Biochemist: The starting design is an antibody Fv against acyl carrier protein.

The target sequence is: MNRAQARAAVHLLIRHWLDEPVDFDDQNGLSELGLDRDDIEALLWRLEDRFDLGVLPREEQRALGQLERVDDLVQWLLEKARQNQD

The starting heavy chain (HC) and light chain (LC) are: VH: EVQLVQSGAEVKKPGSSVKVSCKASGGTFRRFTISWVRQAPGQGLEWMGGIDHLEGTINYAQKFQGRVTITADESTSTAYMELSSLRSEDTAVYYCARSDVKDPHMLDSWGQGTLVTVSS VL: NFMLTQPHSVSESPGKTVTISCTRSSGILNPNRVYWYQQRPGSAPTTVIYRGIYRSSGVPDRFSGSIDSSSNSASLTISGLKTEDEADYYCQSYDSSLSELVFGGGTKLTVL

This is the structural model for those sequences.
Amino acid sequence: MNRAQARAAVHLLIRHWLDEPVDFDDQNGLSELGLDRDDIEALLWRLEDRFDLGVLPREEQRALGQLERVDDLVQWLLEKARQNQD
Amino acid sequence: EVQLVQSGAEVKKPGSSVKVSCKASGGTFRRFTISWVRQAPGQGLEWMGGIDHLEGTINYAQKFQGRVTITADESTSTAYMELSSLRSEDTAVYYCARSDVKDPHMLDSWGQGTLVTVSS
Amino acid sequence: NFMLTQPHSVSESPGKTVTISCTRSSGILNPNRVYWYQQRPGSAPTTVIYRGIYRSSGVPDRFSGSIDSSSNSASLTISGLKTEDEADYYCQSYDSSLSELVFGGGTKLTVL
């Protein structure tokens, strides 16, 4: 998976998750988009499932504490997809 | 709590079609998957297919490919399953089930079931 | 594609422990994609275990799930059996190659 594919997957998922169409880019804050911690956890699980990622619960909880912006989620997905190939 | 209410029981002739509805209340309809699972009398559970509104995808079990059509109306929070070319072995209870919000493969909430009887 | 094989029936006395197996026929069982459902007669299934080992909300802690990678199987264990546990139990997984949910054949638990 390259960055463009990871970005597209994250942006599509967030856009479909939100109740109203909102323009955003990679620098937008997740809470700024109205996503609370439960929403972000659901987005993580959806990405893990779509890409068949074997992410440990402890790793998920660490990520939840560190994810602030859309780009953070893109980088997280890209990192986990690369690790899953190992 | 999410509730799934299905349309009533139906008696059908061989060769006809049946369309079962599943109205979801509670939660945000577009954020989860609706699956259809049937159970013939005295038999096990059999997944027929599902619709993922968030992803915009529809998947069918190979066994039912070409005979089953799954649709949804987001404005009424209602999913539909239509099974064509009915045979006596299609006599079963048909369930709709909603996924968990976080896990699209977990069938978290189930409808009450719709008995479809195909008379020979 | 693959099948999930369960014993057709198991029985045990109240207060005892029963284990129901679920074996994947081909390919490696994904421990994060194993689900267990309980179905009482005349009722829709309800979720007992998700992602192999986690109890669904409201499920007593005497229900537990486990994964045995060496036998390519999952198990549902019910300790302190009660007569209300008498039901059909189904395991379920996901076949990513076909994009299908896969159910086991079901196990009838009798509490004698």

How does it sit?

Structural biologist: All structures and binding effects here are computed predictions, not measurements. Numbering is sequential along each chain; binder residues carry HC or LC, and the rest are the target's. HC R31 and HC L54 lie against W17, while HC K102 and LC R51 flank W45. Salt bridges join HC D52 to R46 and LC R33 to target D49 and D52.

Biochemist: HC L54 touches L13, H16, W17 and R46, and LC R51 touches W45. How does binding shift with HC L54Q and LC R51K?

Structural biologist: It is predicted to shift downward. No reliable pose emerges, though polar glutamine may suit that partly aromatic patch poorly.

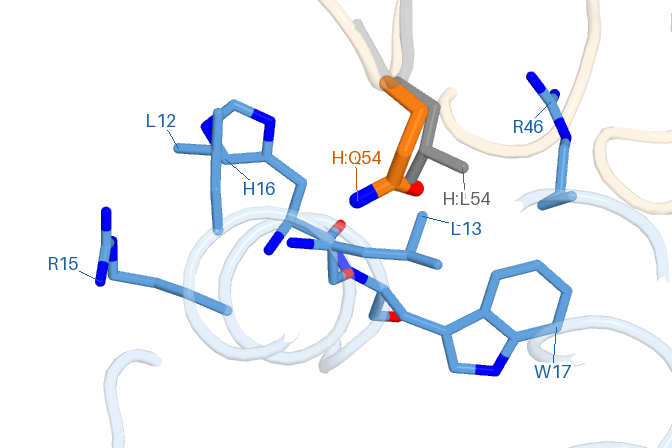
HC L54Q overlaid on the earlier pose near H16, W17 and R46, with the old side chain gray, the new orange and target residues blue. These views use one predicted model apiece and draw its polar contacts as dashes; the text goes by what most predictions agree on, which may be fewer bonds.

Biochemist: HC R31 contacts W17, D19 and R46; HC H105 hydrogen-bonds to D49. Is the variant with HC R31L and HC H105R stronger or weaker than the running best?

Structural biologist: Neither, about on par in the prediction. Leucine only grazes H16, but the new arginine forms a salt bridge with D49, perhaps compensating.

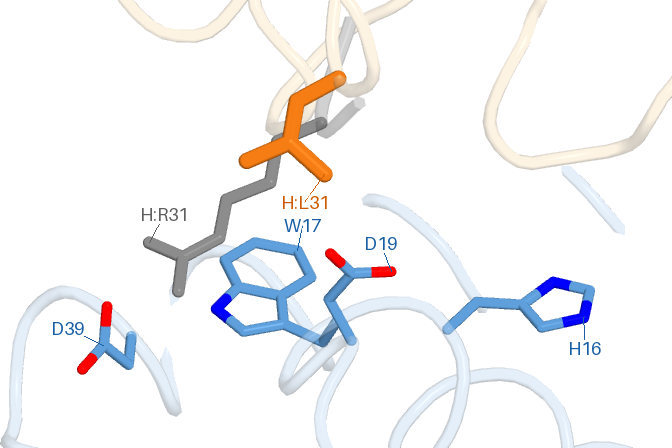
HC R31L with H16, W17 and D19.

Biochemist: HC E55 pairs with R50, and LC Y50 brushes W45. What affinity change is expected for HC E55D with LC Y50V?

Structural biologist: None to speak of. Neither replacement holds a contact, suggesting that this salt bridge is dispensable.

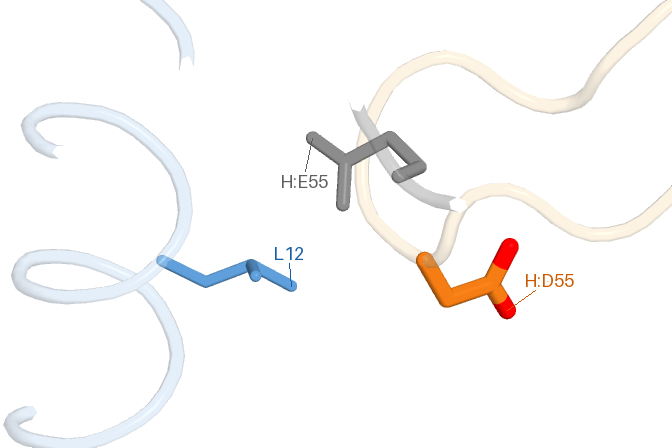
HC E55D near L12, with the old binder overlaid on the new pose.

Biochemist: HC R30 hydrogen-bonds to the backbone of H16, W17 and L18; HC D103 rests on W45. Does HC R30N with HC D103F gain or lose affinity?

Structural biologist: It loses predicted affinity, and its placement is uncertain. Asparagine may fall short of that backbone, or phenylalanine may crowd W45.

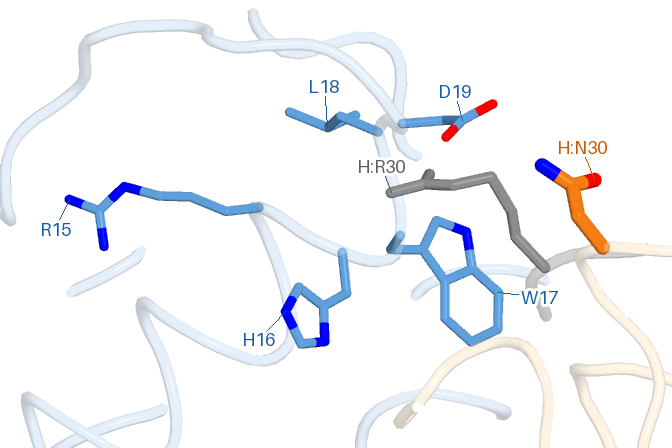
HC R30N with H16, W17 and L18.

Biochemist: HC R31 engages W17, D19 and R46, while HC F32 skims R46. Could HC R31F with HC F32Y cost some grip?

Structural biologist: No, the modelled grip stays as before. Phenylalanine loses the polar contacts but still leans on W17, and a new bridge from HC E55 to R46 may offset the loss.

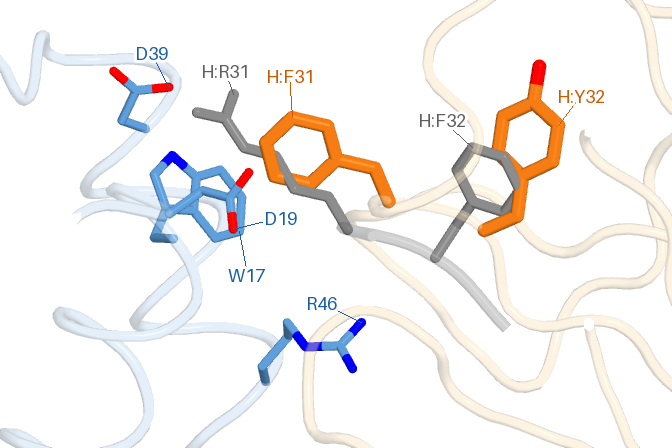
HC R31F and HC F32Y with W17, D19 and R46.

Biochemist: HC K102 pairs with E41 and lies along A42 and W45. What happens with HC K102V plus HC R31P, which replaces the arginine on W17?

Structural biologist: Binding is predicted to deteriorate. There is no dependable pose, but both mutations remove positive charge near acidic residues, and proline also constrains the loop.

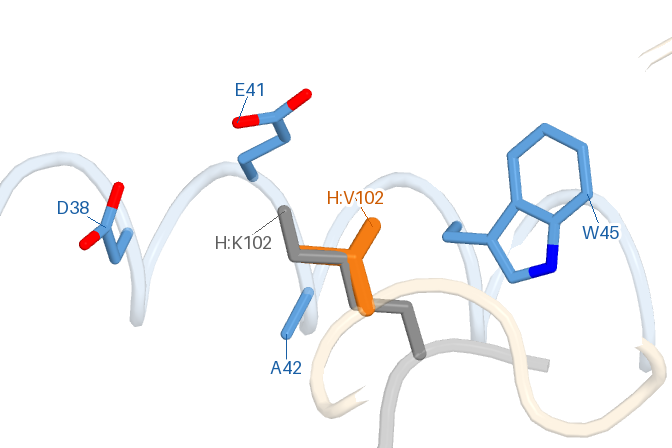
HC K102V with E41, A42 and W45.

Biochemist: How does binding shift with HC L54N and HC K102I, replacing the leucine on W17 and the lysine on E41?

Structural biologist: It shifts sharply downward in the prediction. The contacts are unresolved; losing nonpolar packing and a charge pair together is a plausible cause.

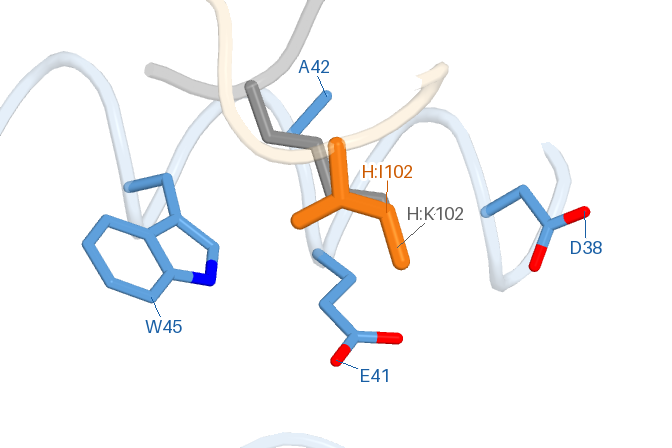
HC K102I with D38, E41 and W45.

Biochemist: HC F32 hardly reaches R46, and HC M106 has no lasting target contact. Is HC F32T with HC M106L stronger or weaker?

Structural biologist: Stronger, by prediction, and it becomes the running best. Neither new residue holds the target. Elsewhere, HC E55 gains R46 and HC K102 gains D38, while HC L54 leaves L13. The loops may settle differently, but I can't credit either mutation alone.

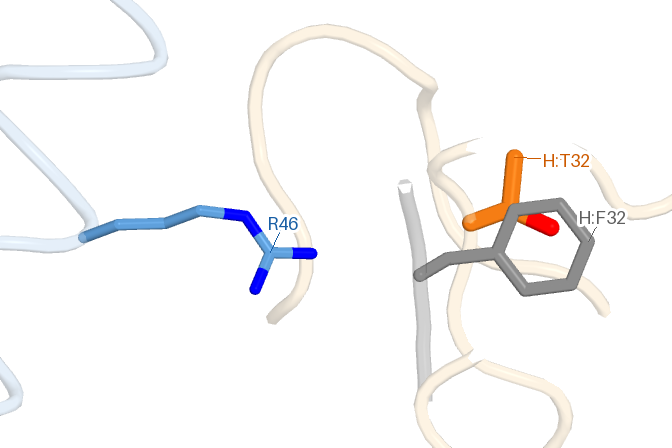
HC F32T with R46.

Biochemist: HC K102 now touches D38 and A42, and LC Y94 touches D49. What affinity change is expected for HC K102M with LC Y94N?

Structural biologist: A large decrease, without a trustworthy pose. Methionine is long like lysine but uncharged, so charge may matter, although losing the tyrosine could too.

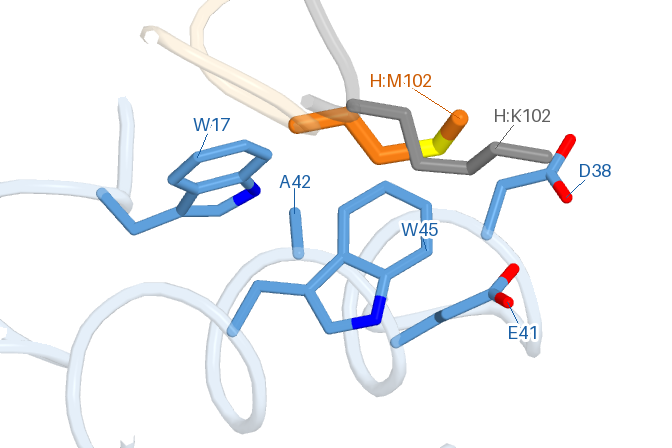
HC K102M overlaid on the earlier pose near D38, E41 and A42.

Biochemist: LC R51 touches W45 and pairs with E41 and E60; LC S96 contacts target D49 and D52. Does LC R51N with LC S96Y gain or lose affinity?

Structural biologist: Neither; predicted affinity is conserved. Asparagine keeps only W45, while tyrosine lies against both aspartates and hydrogen-bonds to D49. The effects may cancel.

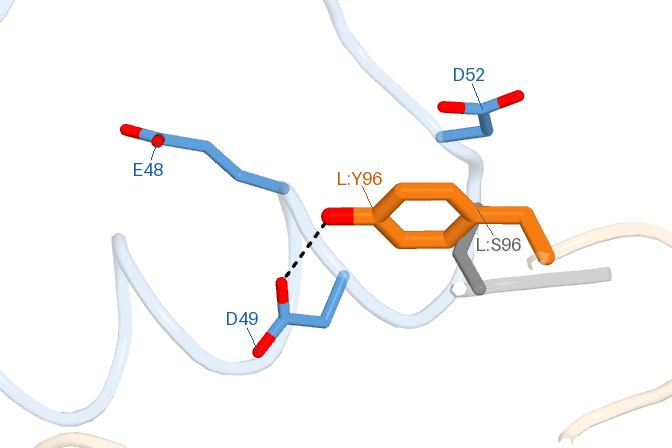
LC S96Y with target E48, D49 and D52.

Biochemist: HC L54 sits against H16, W17 and R46; LC R33 holds W45, E48 and D49. Could HC L54Y with LC R33Y cost some grip?

Structural biologist: Yes, the modelled grip loosens greatly. Yet HC Y54 keeps those neighbours and adds L13, and LC Y33 retains W45 and D49. Lost salt bridges or extra bulk might matter, but the contacts don't readily explain such a drop.

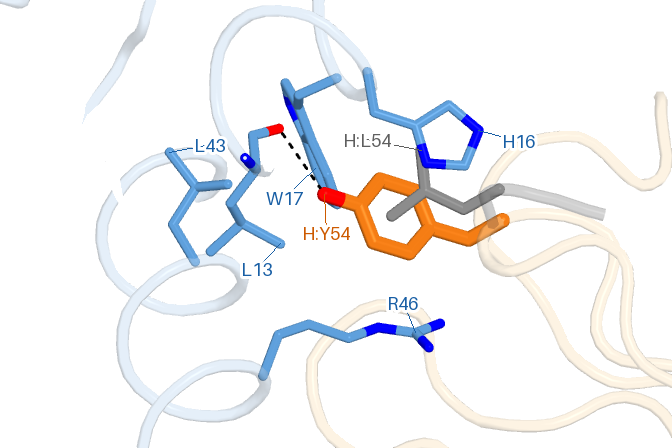
HC L54Y with L13, H16, W17 and R46.

Biochemist: HC R31 pairs with D19, and LC R51 with E41 and E60. What happens with HC R31D and LC R51Y?

Structural biologist: Predicted binding deteriorates severely, leaving no clear pose. Both positive charges go, and the aspartate probably repels D19.

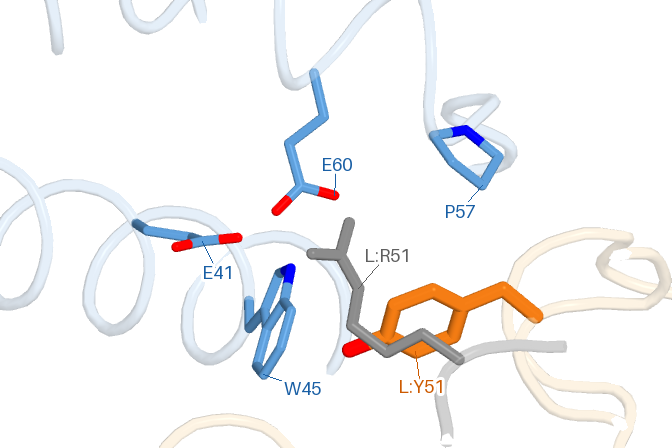
LC R51Y with E41, W45 and E60.

Biochemist: How does binding shift with HC L54R and LC R33Q, replacing the leucine beside R46 and the arginine on E48 and D49?

Structural biologist: It is computed to shift far downward. The geometry is uncertain, but arginine could repel R46, and glutamine cannot form salt bridges.

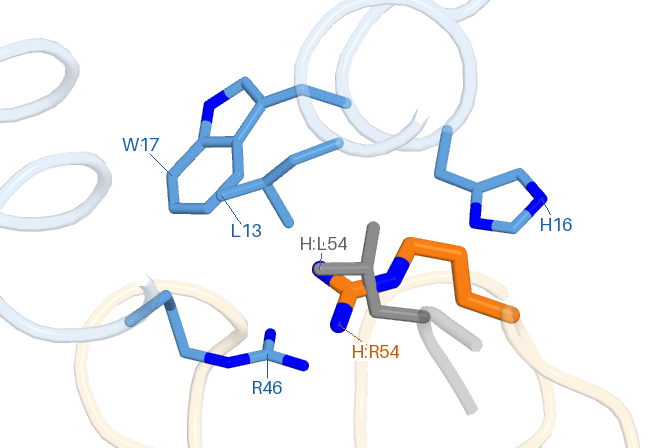
HC L54R with H16, W17 and R46.

Biochemist: HC R31 still holds W17, D19 and R46, and HC T33 grazes R46. Is HC R31F with HC T33V stronger or weaker?

Structural biologist: Much weaker, by prediction. Phenylalanine only skims W17 and R46, and valine makes no stable contact. Since HC R31F was tolerated earlier, the valine or the altered surrounding loops may be responsible.

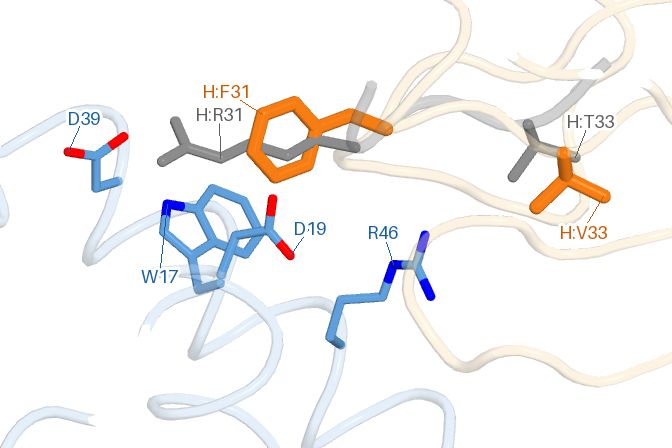
HC R31F and HC T33V with W17, D19 and R46.

Biochemist: HC L107 has no persistent target contact; LC S96 touches D49 and hydrogen-bonds to target D52. What affinity change is expected for HC L107M with LC S96Y?

Structural biologist: An increase, so both join the running best. Methionine stays off the target, and tyrosine rests against both aspartates. LC N30 now hydrogen-bonds to target D52, LC N32 bonds to the V55 backbone, and HC V101 meets W17. That broader contact may help, though neither mutation is isolated.

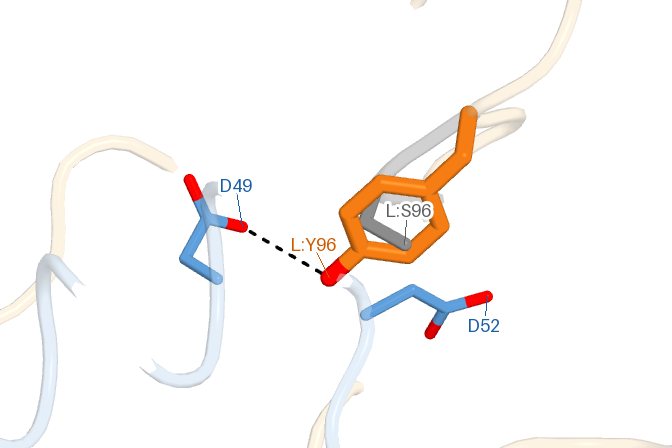
LC S96Y with target D49 and D52.

Biochemist: LC R33 now pairs with D49, and LC Y96 covers target D49 and D52. Does LC R33Y with LC Y96H gain or lose affinity?

Structural biologist: It gains predicted affinity and becomes the running best. Tyrosine hydrogen-bonds to D49, histidine bonds to both aspartates, and HC R31 adds a salt bridge with D39. Well-placed donors seem to suit these carboxylates. The earlier drop with LC R33Y may therefore reflect HC L54Y or the different background.

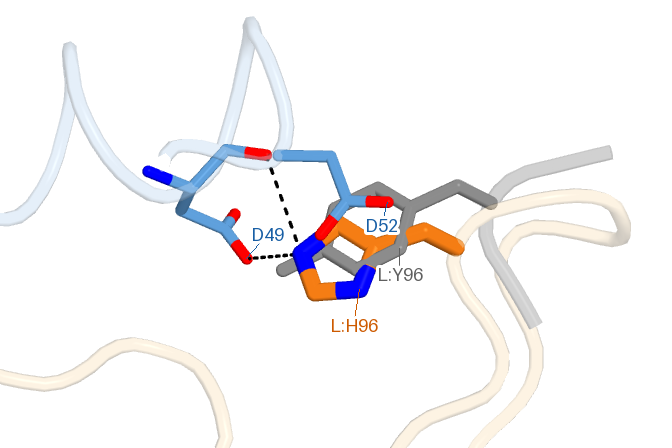
LC Y96H with target D49 and D52.

Biochemist: HC R31 bridges D19 and D39, and LC H96 bonds to target D49 and D52. Could HC R31K with LC H96S cost some grip?

Structural biologist: Yes, the predicted grip loosens. Lysine keeps arginine's contacts except D39, while serine scarcely reaches target D52. Either loss could account for it.

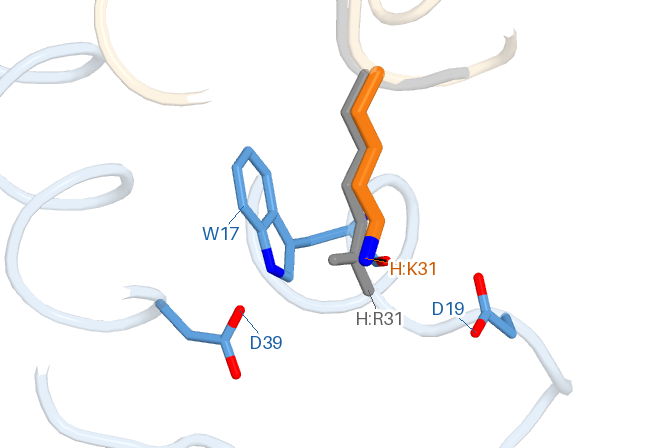
HC R31K with W17, D19 and D39.

Biochemist: Which design is best overall?

Structural biologist: The one carrying HC F32T, HC M106L, HC L107M, LC R33Y and LC S96H. It has a confidently modelled interface and is predicted to bind far better than the start.

Its sequence is: VH: EVQLVQSGAEVKKPGSSVKVSCKASGGTFRRTTISWVRQAPGQGLEWMGGIDHLEGTINYAQKFQGRVTITADESTSTAYMELSSLRSEDTAVYYCARSDVKDPHLMDSWGQGTLVTVSS VL: NFMLTQPHSVSESPGKTVTISCTRSSGILNPNYVYWYQQRPGSAPTTVIYRGIYRSSGVPDRFSGSIDSSSNSASLTISGLKTEDEADYYCQSYDHSLSELVFGGGTKLTVL

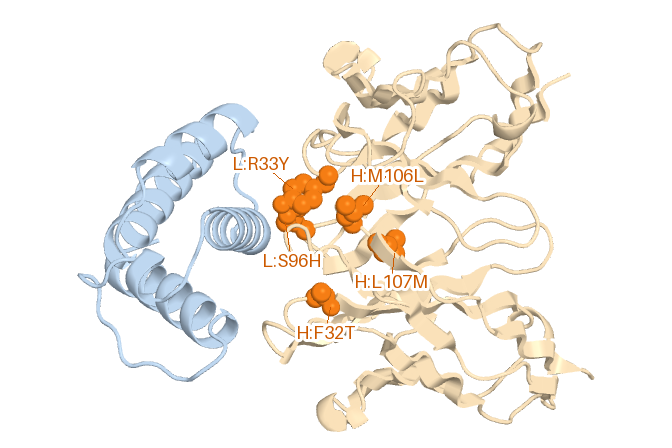
The final complex, with the target pale blue, the binder pale orange and side chains that differ from the start as orange spheres.

Biochemist: What does this target want from a binder?

Structural biologist: The predictions favor packing against W17 and W45, surrounded by partners for the target's acids. That means leucine at HC 54 beside W17, arginine at HC 31 for D19 and D39, and lysine at HC 102 for D38 and E41. Around target D49 and D52, they favor hydrogen-bond donors: LC Y33, LC H96 and HC H105. The untested HC D52 supplies a negative partner for R46.

They argue against polar or bulky replacements at HC 54, uncharged ones at HC 102, and aspartate or proline at HC 31. Because the mutations come in pairs, each single-position preference remains an inference.